A nanobody against a cold-shock domain protein from Anaerococcus

The starting design is a nanobody of 122 residues that sits across the exposed strands of its target, a cold-shock DNA-binding domain protein from Anaerococcus. Nothing here rests on measurement: structures and outcomes alike are computed. Numbering is sequential along each chain and follows no antibody scheme.

Target sequence: MKMEGKVKFFDNKKGFGFIESESGDYFFHYSEIISDKVYKTIENGARVEFDVKDFGRGDTAFNVKKRS

Starting design: DVQLVESGGGLVQPGGSLRLSCAASGFTIGDYLTGWFRQAPGKEREFIGAIYGDGGLTFYAVSVKGRFTISRDNSKNTLYLQMNSLRPEDTAVYYCAAAEGDPRYWYDMDYWGQGTLVTVSS

Predicted complex (target, then binder):
């Protein structure tokens, strides 16, 4: 199911961050960022859509895409 | 010799409050991604919330947002979980944890405490 949120925090050096949504906060790894760039990063405050695929371990975001 | 020791668990009525503590030794709590998890009987371990960075940014699971508050006291090297508006479904063993590396998922924490039992029952 596709979710929507806003990047609350992304650590460019460590490569992980959090997405704030109405329902809660979601962890993501930089490898889940959908981008054509070699160095995958995303700014704090970016509006994103994402999937939650690991139901038993909830609150992890996948396929994080910046909304245009 | 990294150690995390939880305390503060107990029996509480629905709607009640509890404050959990996690005393850390062997590392500086402010340098790590640290957080709280819980495991109810027969269920998988569930993420509750975390705190990270110099500003102490906090993050919360859907199930507890608005009811639980994570804080830390760097001078005491201690992580806290304030639990309010407790419900029977909050009954679980609560664990604190820390990630030294660069975690790919919530469950990639490197260090875990022994757990403290919270029972919410009338």
């Amino acid at each position: 199911m596709k979710m929507e949120g806003k990047v609350k925090f992304f650590d460019n050096k460590k490569g992980f961050g959090f997405i704030e949504s109405e329902s809660g906060d979601y962890f993501f790894h930089y490898s889940e960022i959908i981008s054509d760039k070699v160095y995958k990063t995303i700014e704090n405050g970016a509006r994103v859509e994402f999937d939650v695929k690991d139901f038993g371990r909830g609150d992890t975001a996948f396929n994080v895409k910046k909304r245009s | 010799d990294v150690q995390l020791v939880e305390s503060g668990g107990g029996l509480v009525q629905p709607g009640g409050s509890l404050r959990l503590s996690c005393a850390a030794s062997g590392f500086t709590i402010g340098d790590y991604l640290t957080g709280w998890f819980r495991q109810a009987p027969g269920k998988e371990r569930e993420f509750i919330g975390a705190i990270y960075g110099d500003g102490g940014l906090t993050f919360y699971a859907v199930s507890v947002k608005g009811r639980f508050t994570i804080s830390r006291d760097n001078s005491k090297n201690t992580l806290y979980l304030q639990m309010n508006s407790l419900r029977p479904e909050d009954t679980a063993v609560y664990y604190c944890a820390a990630a030294e590396g660069d975690p790919r998922y919530w469950y990639d924490m490197d260090y875990w405490g022994q757990g403290t039992l919270v029972t919410v029952s009338s």

In CDR1 and CDR2, Leu33, Tyr52, Leu57 and Phe59 together cover the target's Phe9, Phe16 and Phe18, while framework Tyr60 forms backbone hydrogen bonds with target Asp25. CDR3 lies over the target's Phe27 and reaches its Lys14, His29, Arg57 and Phe62. Each design is compared with the parent sequence, the best so far, and all mutations are in the binder.

If this binder is edited by p.Asp102Gly, p.Pro103Leu and p.Trp106Pro, it is predicted to bind more strongly. Gly102 gives up a salt bridge to target Lys14, and position 103 leaves target Phe16, but Leu103 and Pro106 both stay against target Phe27. Binder Arg104 gains a salt bridge to target Glu32, while binder Tyr107 loses its hydrogen bond to target Arg57. The loop may settle better, though no single mutation can be credited. This design becomes the parent sequence.

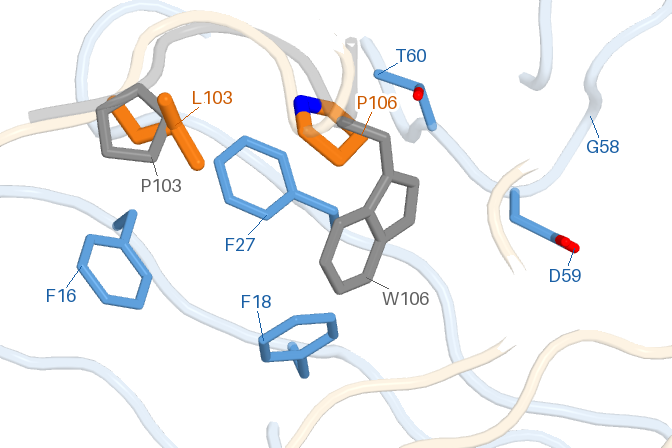
Mutations p.Trp106Pro and p.Pro103Leu near target Phe16, Phe27 and Asp59, with old side chains gray, new ones orange and target residues blue. The close-ups each come from a single predicted structure, whose polar contacts are dashed; a bond that most other predictions lack is treated as absent in the text.

Under p.Leu33Ile, p.Ala50Tyr and p.Phe59Trp, predicted binding is far worse. Ile33 and Trp59 keep their predecessors' partners, and Tyr50 presses on target Phe18, which alanine only grazed. However, binder Phe47 loses that ring, and binder Tyr60 loses its bonds to target Asp25. The added bulk may wedge the backbones apart.

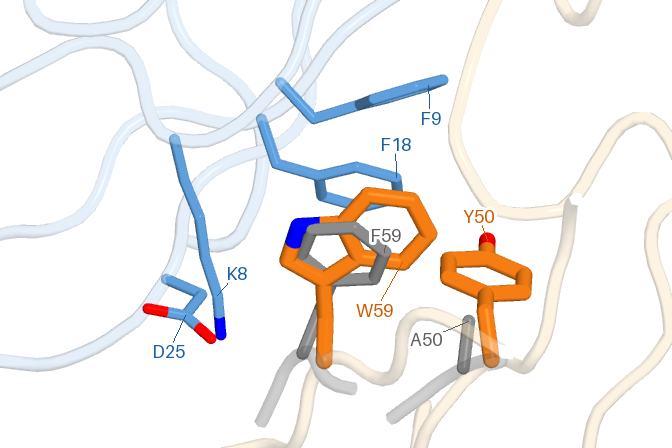
Mutations p.Phe59Trp and p.Ala50Tyr with target Lys8, Phe9, Phe18 and Asp25.

Our model suggests that p.Leu103Pro, p.Pro106Trp and p.Tyr107Asp together hinder recognition. The restored Pro103 and Trp106 still meet target Phe27, the tryptophan also reaching target Asp59, and Asp107 replaces packing against target Arg57 with a salt bridge. These gains apparently fail to offset the separation of binder Phe47 from target Phe18 and of binder Arg104 from target Glu32.

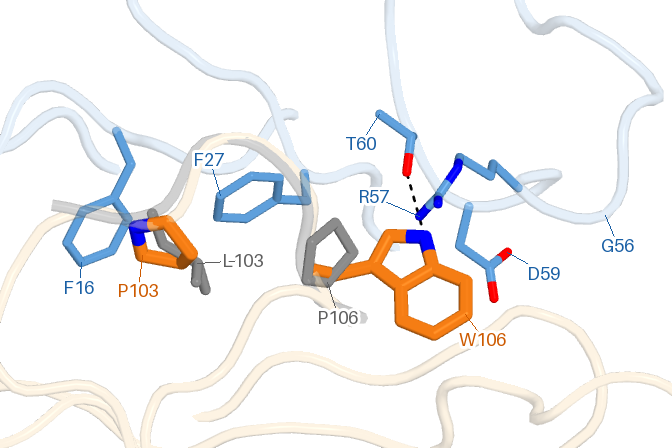
Mutations p.Pro106Trp and p.Leu103Pro with target Phe16, Phe27, Arg57 and Asp59.

Introduced into the binder, p.Leu33Arg, p.Leu57Ile and p.Arg104Tyr give a computed affinity that is severely compromised. No reliable pose emerges. In the parent sequence the two leucines cover target Phe16 and Phe9, and Arg104 pairs with target Glu32, so placing a charge on the aromatic face and removing one opposite an acid are both plausible costs.

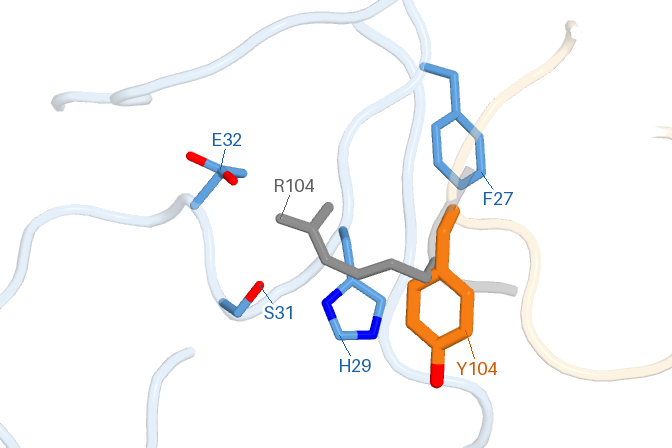
Mutation p.Arg104Tyr with target Phe27, His29 and Glu32.

For the p.Ala50Lys variant, predicted binding deteriorates sharply, and the binder cannot be placed with confidence. Ala50 only brushes target Phe18, but that need not mean there is usable room. A long, charged side chain probably crowds the site and is costly to withdraw from water.

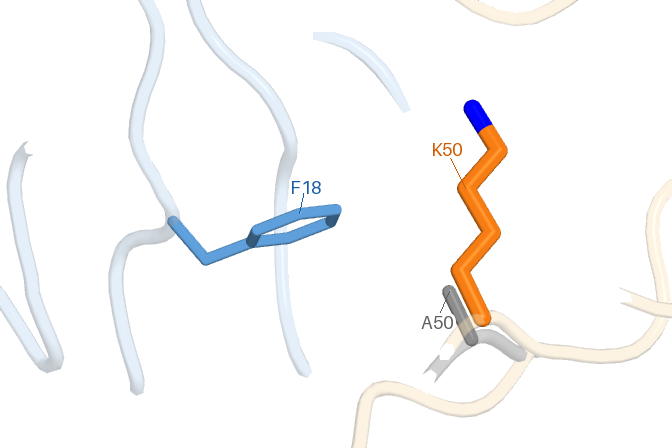
Mutation p.Ala50Lys with target Phe18.

If the binder carries p.Gly101Leu, p.Arg104Tyr and p.Tyr105Leu, it is expected to bind much less strongly. The pose shifts, with Leu101 resting on target Phe16 and Leu105 making a backbone hydrogen bond to target His29. Tyr104 retains none of the arginine's hold on target His29 and Glu32. Binder Leu103 and Pro106 both leave target Phe27, and the arrival of binder Tyr107 there seems a poor substitute.

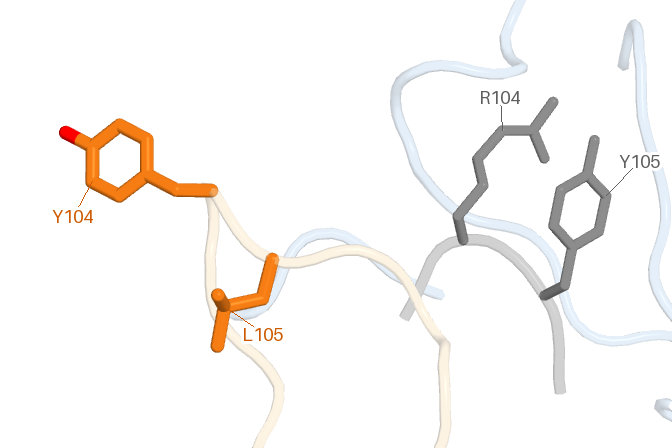
Mutations p.Arg104Tyr and p.Tyr105Leu, with the old binder laid onto the new pose.

Under p.Asp31Glu, p.Ala50Arg and p.Arg104Asn, modelled binding is far worse, and no trustworthy pose remains. In the parent sequence Asp31 makes a backbone hydrogen bond to target Lys14. Asparagine cannot keep the salt bridge to target Glu32, and Arg50 again puts a long cation beside target Phe18, which may suffice, judging by lysine.

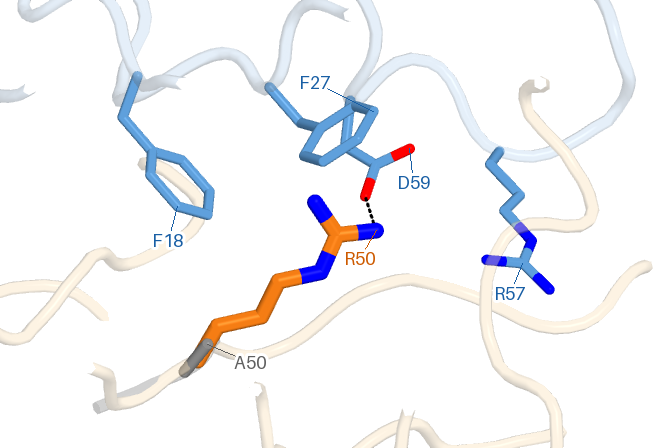
Mutation p.Ala50Arg with target Phe18, Phe27, Arg57 and Asp59.

Our model suggests that p.Pro106Leu enhances recognition. Leucine keeps proline's contact with target Phe27 and extends to target Asp59, and binder Lys65 gains a hydrogen bond to the backbone of target Glu22. A flexible aliphatic side chain seems to fit well enough to outweigh losing the Arg104 salt bridge and the contact of binder Tyr105 with target Phe62. Leu106 joins the parent sequence.

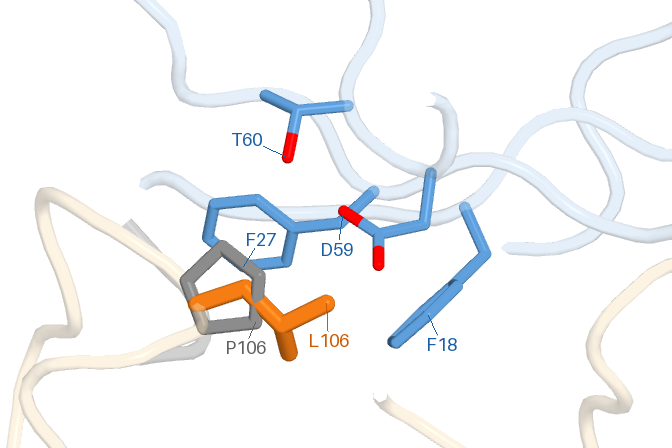
Mutation p.Pro106Leu with target Phe18, Phe27 and Asp59.

Introduced together, p.Ile29Val and p.Leu106Trp greatly compromise predicted affinity. Trp106 keeps leucine's partners and adds a hydrogen bond to target Asp59, but binder Tyr107 loses its hold on that aspartate, and binder Lys65 its bond to target Glu22. The indole may be too large. Position 29 makes no lasting target contact in either form, although valine could alter the support of CDR1.

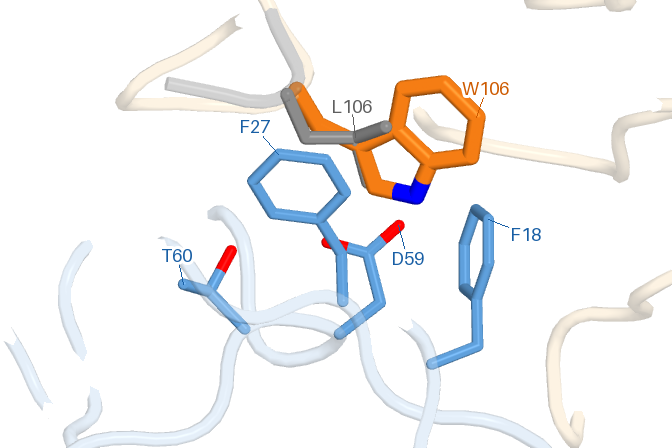
Mutation p.Leu106Trp with target Phe18, Phe27 and Asp59.

For the variant with p.Leu57Arg, p.Phe59Thr and p.Leu103Trp, computed binding deteriorates markedly. Arg57 of the binder still lies on target Phe9, and Trp103 spans target Phe16 as well as Phe27. Thr59, however, no longer reaches target Lys8 and Phe9, and binder Tyr52 and Lys65 lose hydrogen bonds. Removing the broad ring at 59 is a likely contributor.

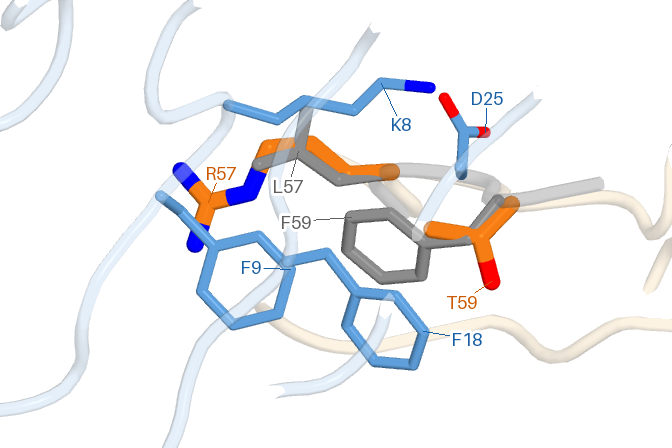
Mutations p.Phe59Thr and p.Leu57Arg with target Lys8, Phe9, Phe18 and Asp25.

If the binder is edited by p.Leu33Pro, it is predicted to bind less strongly. Proline still touches target Phe16, but binder Asp31 and Tyr52 lose their hydrogen bonds to target Lys14. Its constrained backbone may disturb the neighbouring loops, a cost not repaid by a new salt bridge from binder Glu44 to target Arg57.

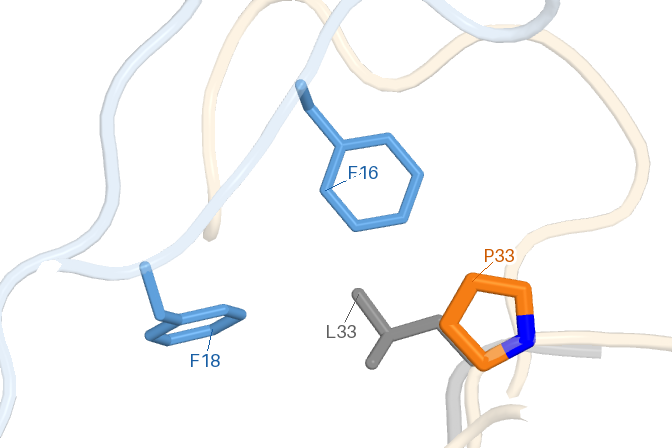
Mutation p.Leu33Pro with target Phe16 and Phe18.

Under p.Tyr32Ala, predicted binding is essentially unaffected. Neither side chain engages the target steadily, which suggests that the ring is dispensable, although binder Leu33 gains contact with target Phe18. The parent sequence stays as it is.

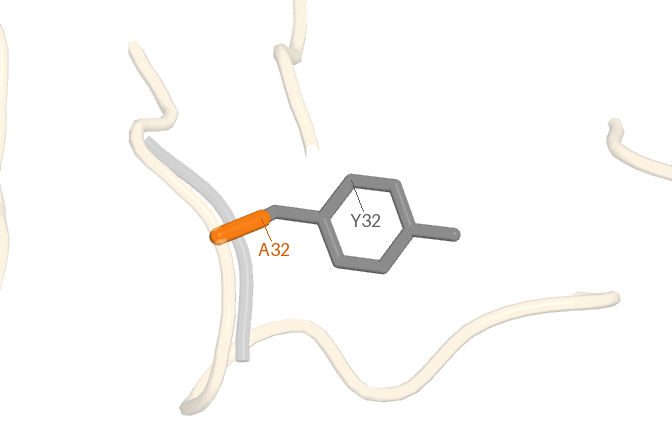
Mutation p.Tyr32Ala, with no target residue near enough to draw.

Our model suggests that p.Tyr105Phe does not appreciably affect recognition. Either ring merely skims target Phe27, so the hydroxyl appears to contribute little. Tyr105 is retained.

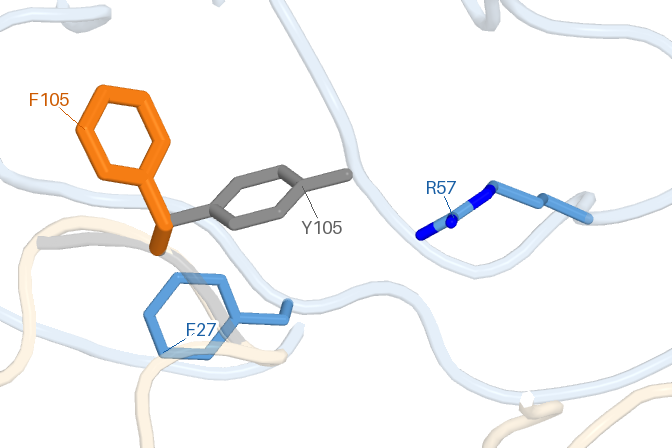
Mutation p.Tyr105Phe with target Phe27 and Arg57.

Introduced into the binder, p.Phe59Leu, p.Leu103Met and p.Leu106Arg give a much poorer expected affinity. Without a dependable pose, only the old contacts offer clues. The design removes the ring that covers target Phe9 and Phe18 and replaces both leucines on target Phe27, one with a charge, so it may spoil two hydrophobic patches at once.

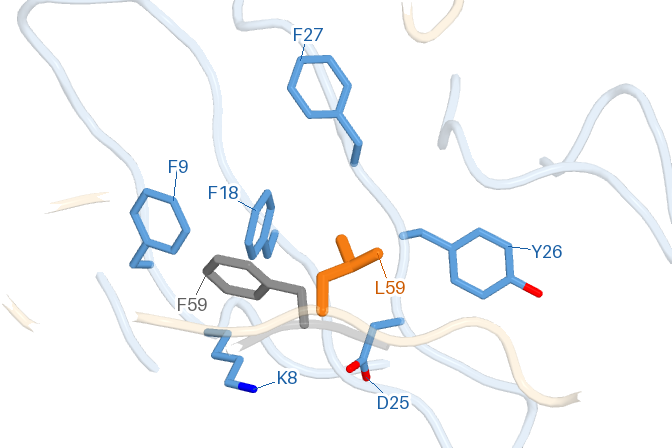
Mutation p.Phe59Leu with target Lys8, Phe9, Phe18 and Asp25.

For the variant with p.Tyr32Ala and p.Tyr107Ala, predicted binding improves. Position 32 still has no steady partner, and Ala107 abandons the tyrosine's packing against target Arg57 and Asp59 and its hydrogen bond to the latter. Binder Arg104 regains its salt bridge to target Glu32. Since p.Tyr32Ala alone is neutral, the gain probably comes from p.Tyr107Ala, perhaps by freeing CDR3 to settle, though the contacts explain it only partly. Both mutations are carried forward.

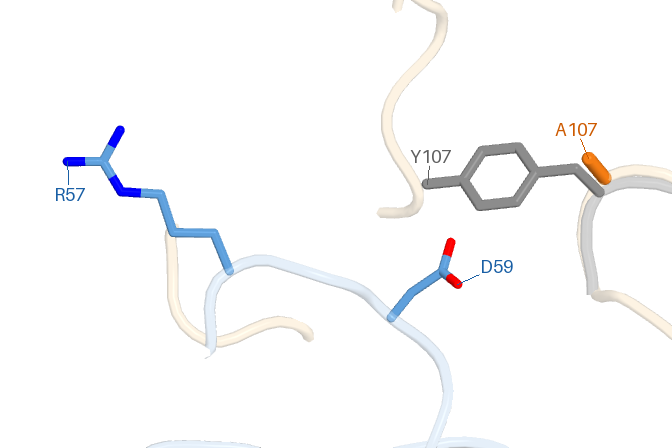
Mutation p.Tyr107Ala with target Arg57 and Asp59.

Under p.Glu100Asp, p.Gly102Phe and p.Leu103Gln, modelled binding is worse. Asp100 preserves a backbone hydrogen bond to target Lys14, and Phe102 leans on that lysine where glycine hardly reached it. Yet binder Tyr52 loses its bond to the same lysine, and binder Phe47 leaves target Phe18. Gln103 stays on target Phe27, where a polar amide may serve less well than leucine.

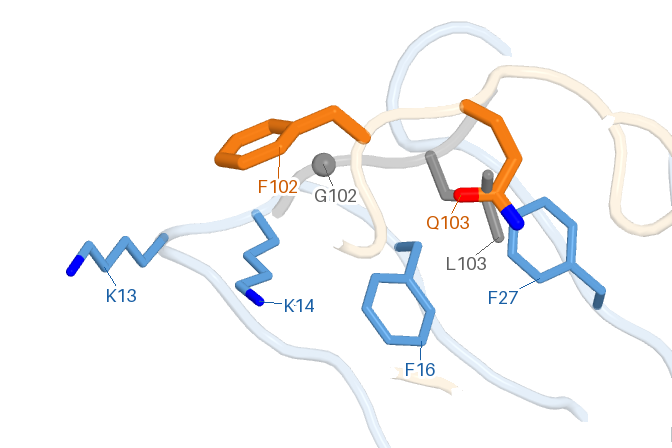
Mutations p.Leu103Gln and p.Gly102Phe with target Lys14, Phe16 and Phe27.

The best design overall combines p.Tyr32Ala, p.Asp102Gly, p.Pro103Leu, p.Trp106Leu and p.Tyr107Ala. It is predicted to bind far better than the starting design, with a confidently modelled interface.

Final design: DVQLVESGGGLVQPGGSLRLSCAASGFTIGDALTGWFRQAPGKEREFIGAIYGDGGLTFYAVSVKGRFTISRDNSKNTLYLQMNSLRPEDTAVYYCAAAEGGLRYLADMDYWGQGTLVTVSS

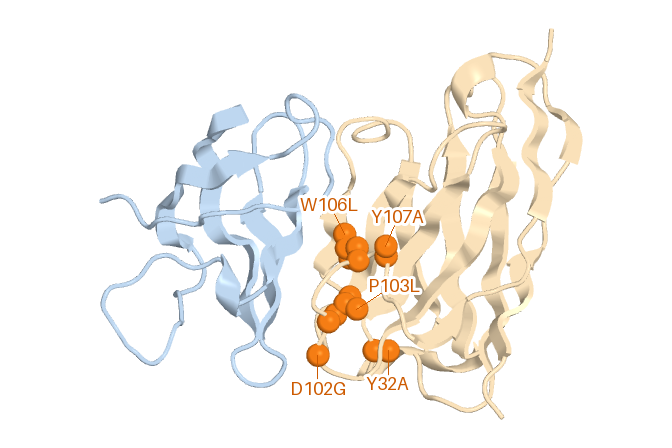
The final complex, with the target pale blue, the binder pale orange and side chains that differ from the start as orange spheres.

The predictions favor a binder that covers the target's exposed phenylalanines with nonpolar groups of fitting size: Leu33 on Phe16, Leu57 on Phe9, the rings of Phe47, Tyr52 and Phe59 across Phe9, Phe16 and Phe18, and Leu103 and Leu106 on Phe27. Of these, the leucines at 33 and 106 have the support of single mutations, each against proline. Around this core, the favored design pairs the backbone of Tyr60 with target Asp25, offers hydrogen bonds from Asp31, Tyr52 and Glu100 to target Lys14, and sets Arg104 against target His29 and Glu32.

The predictions also favor small residues at binder positions 50 and 107, and tolerate alanine at 32 and phenylalanine at 105. They argue against lysine at 50 and proline at 33 and, less certainly because the mutations come in groups, against other bulky residues at 50, tryptophan or arginine at 106, and replacing Phe59 or Arg104. An added contact counts for little in these models when it displaces those already in place.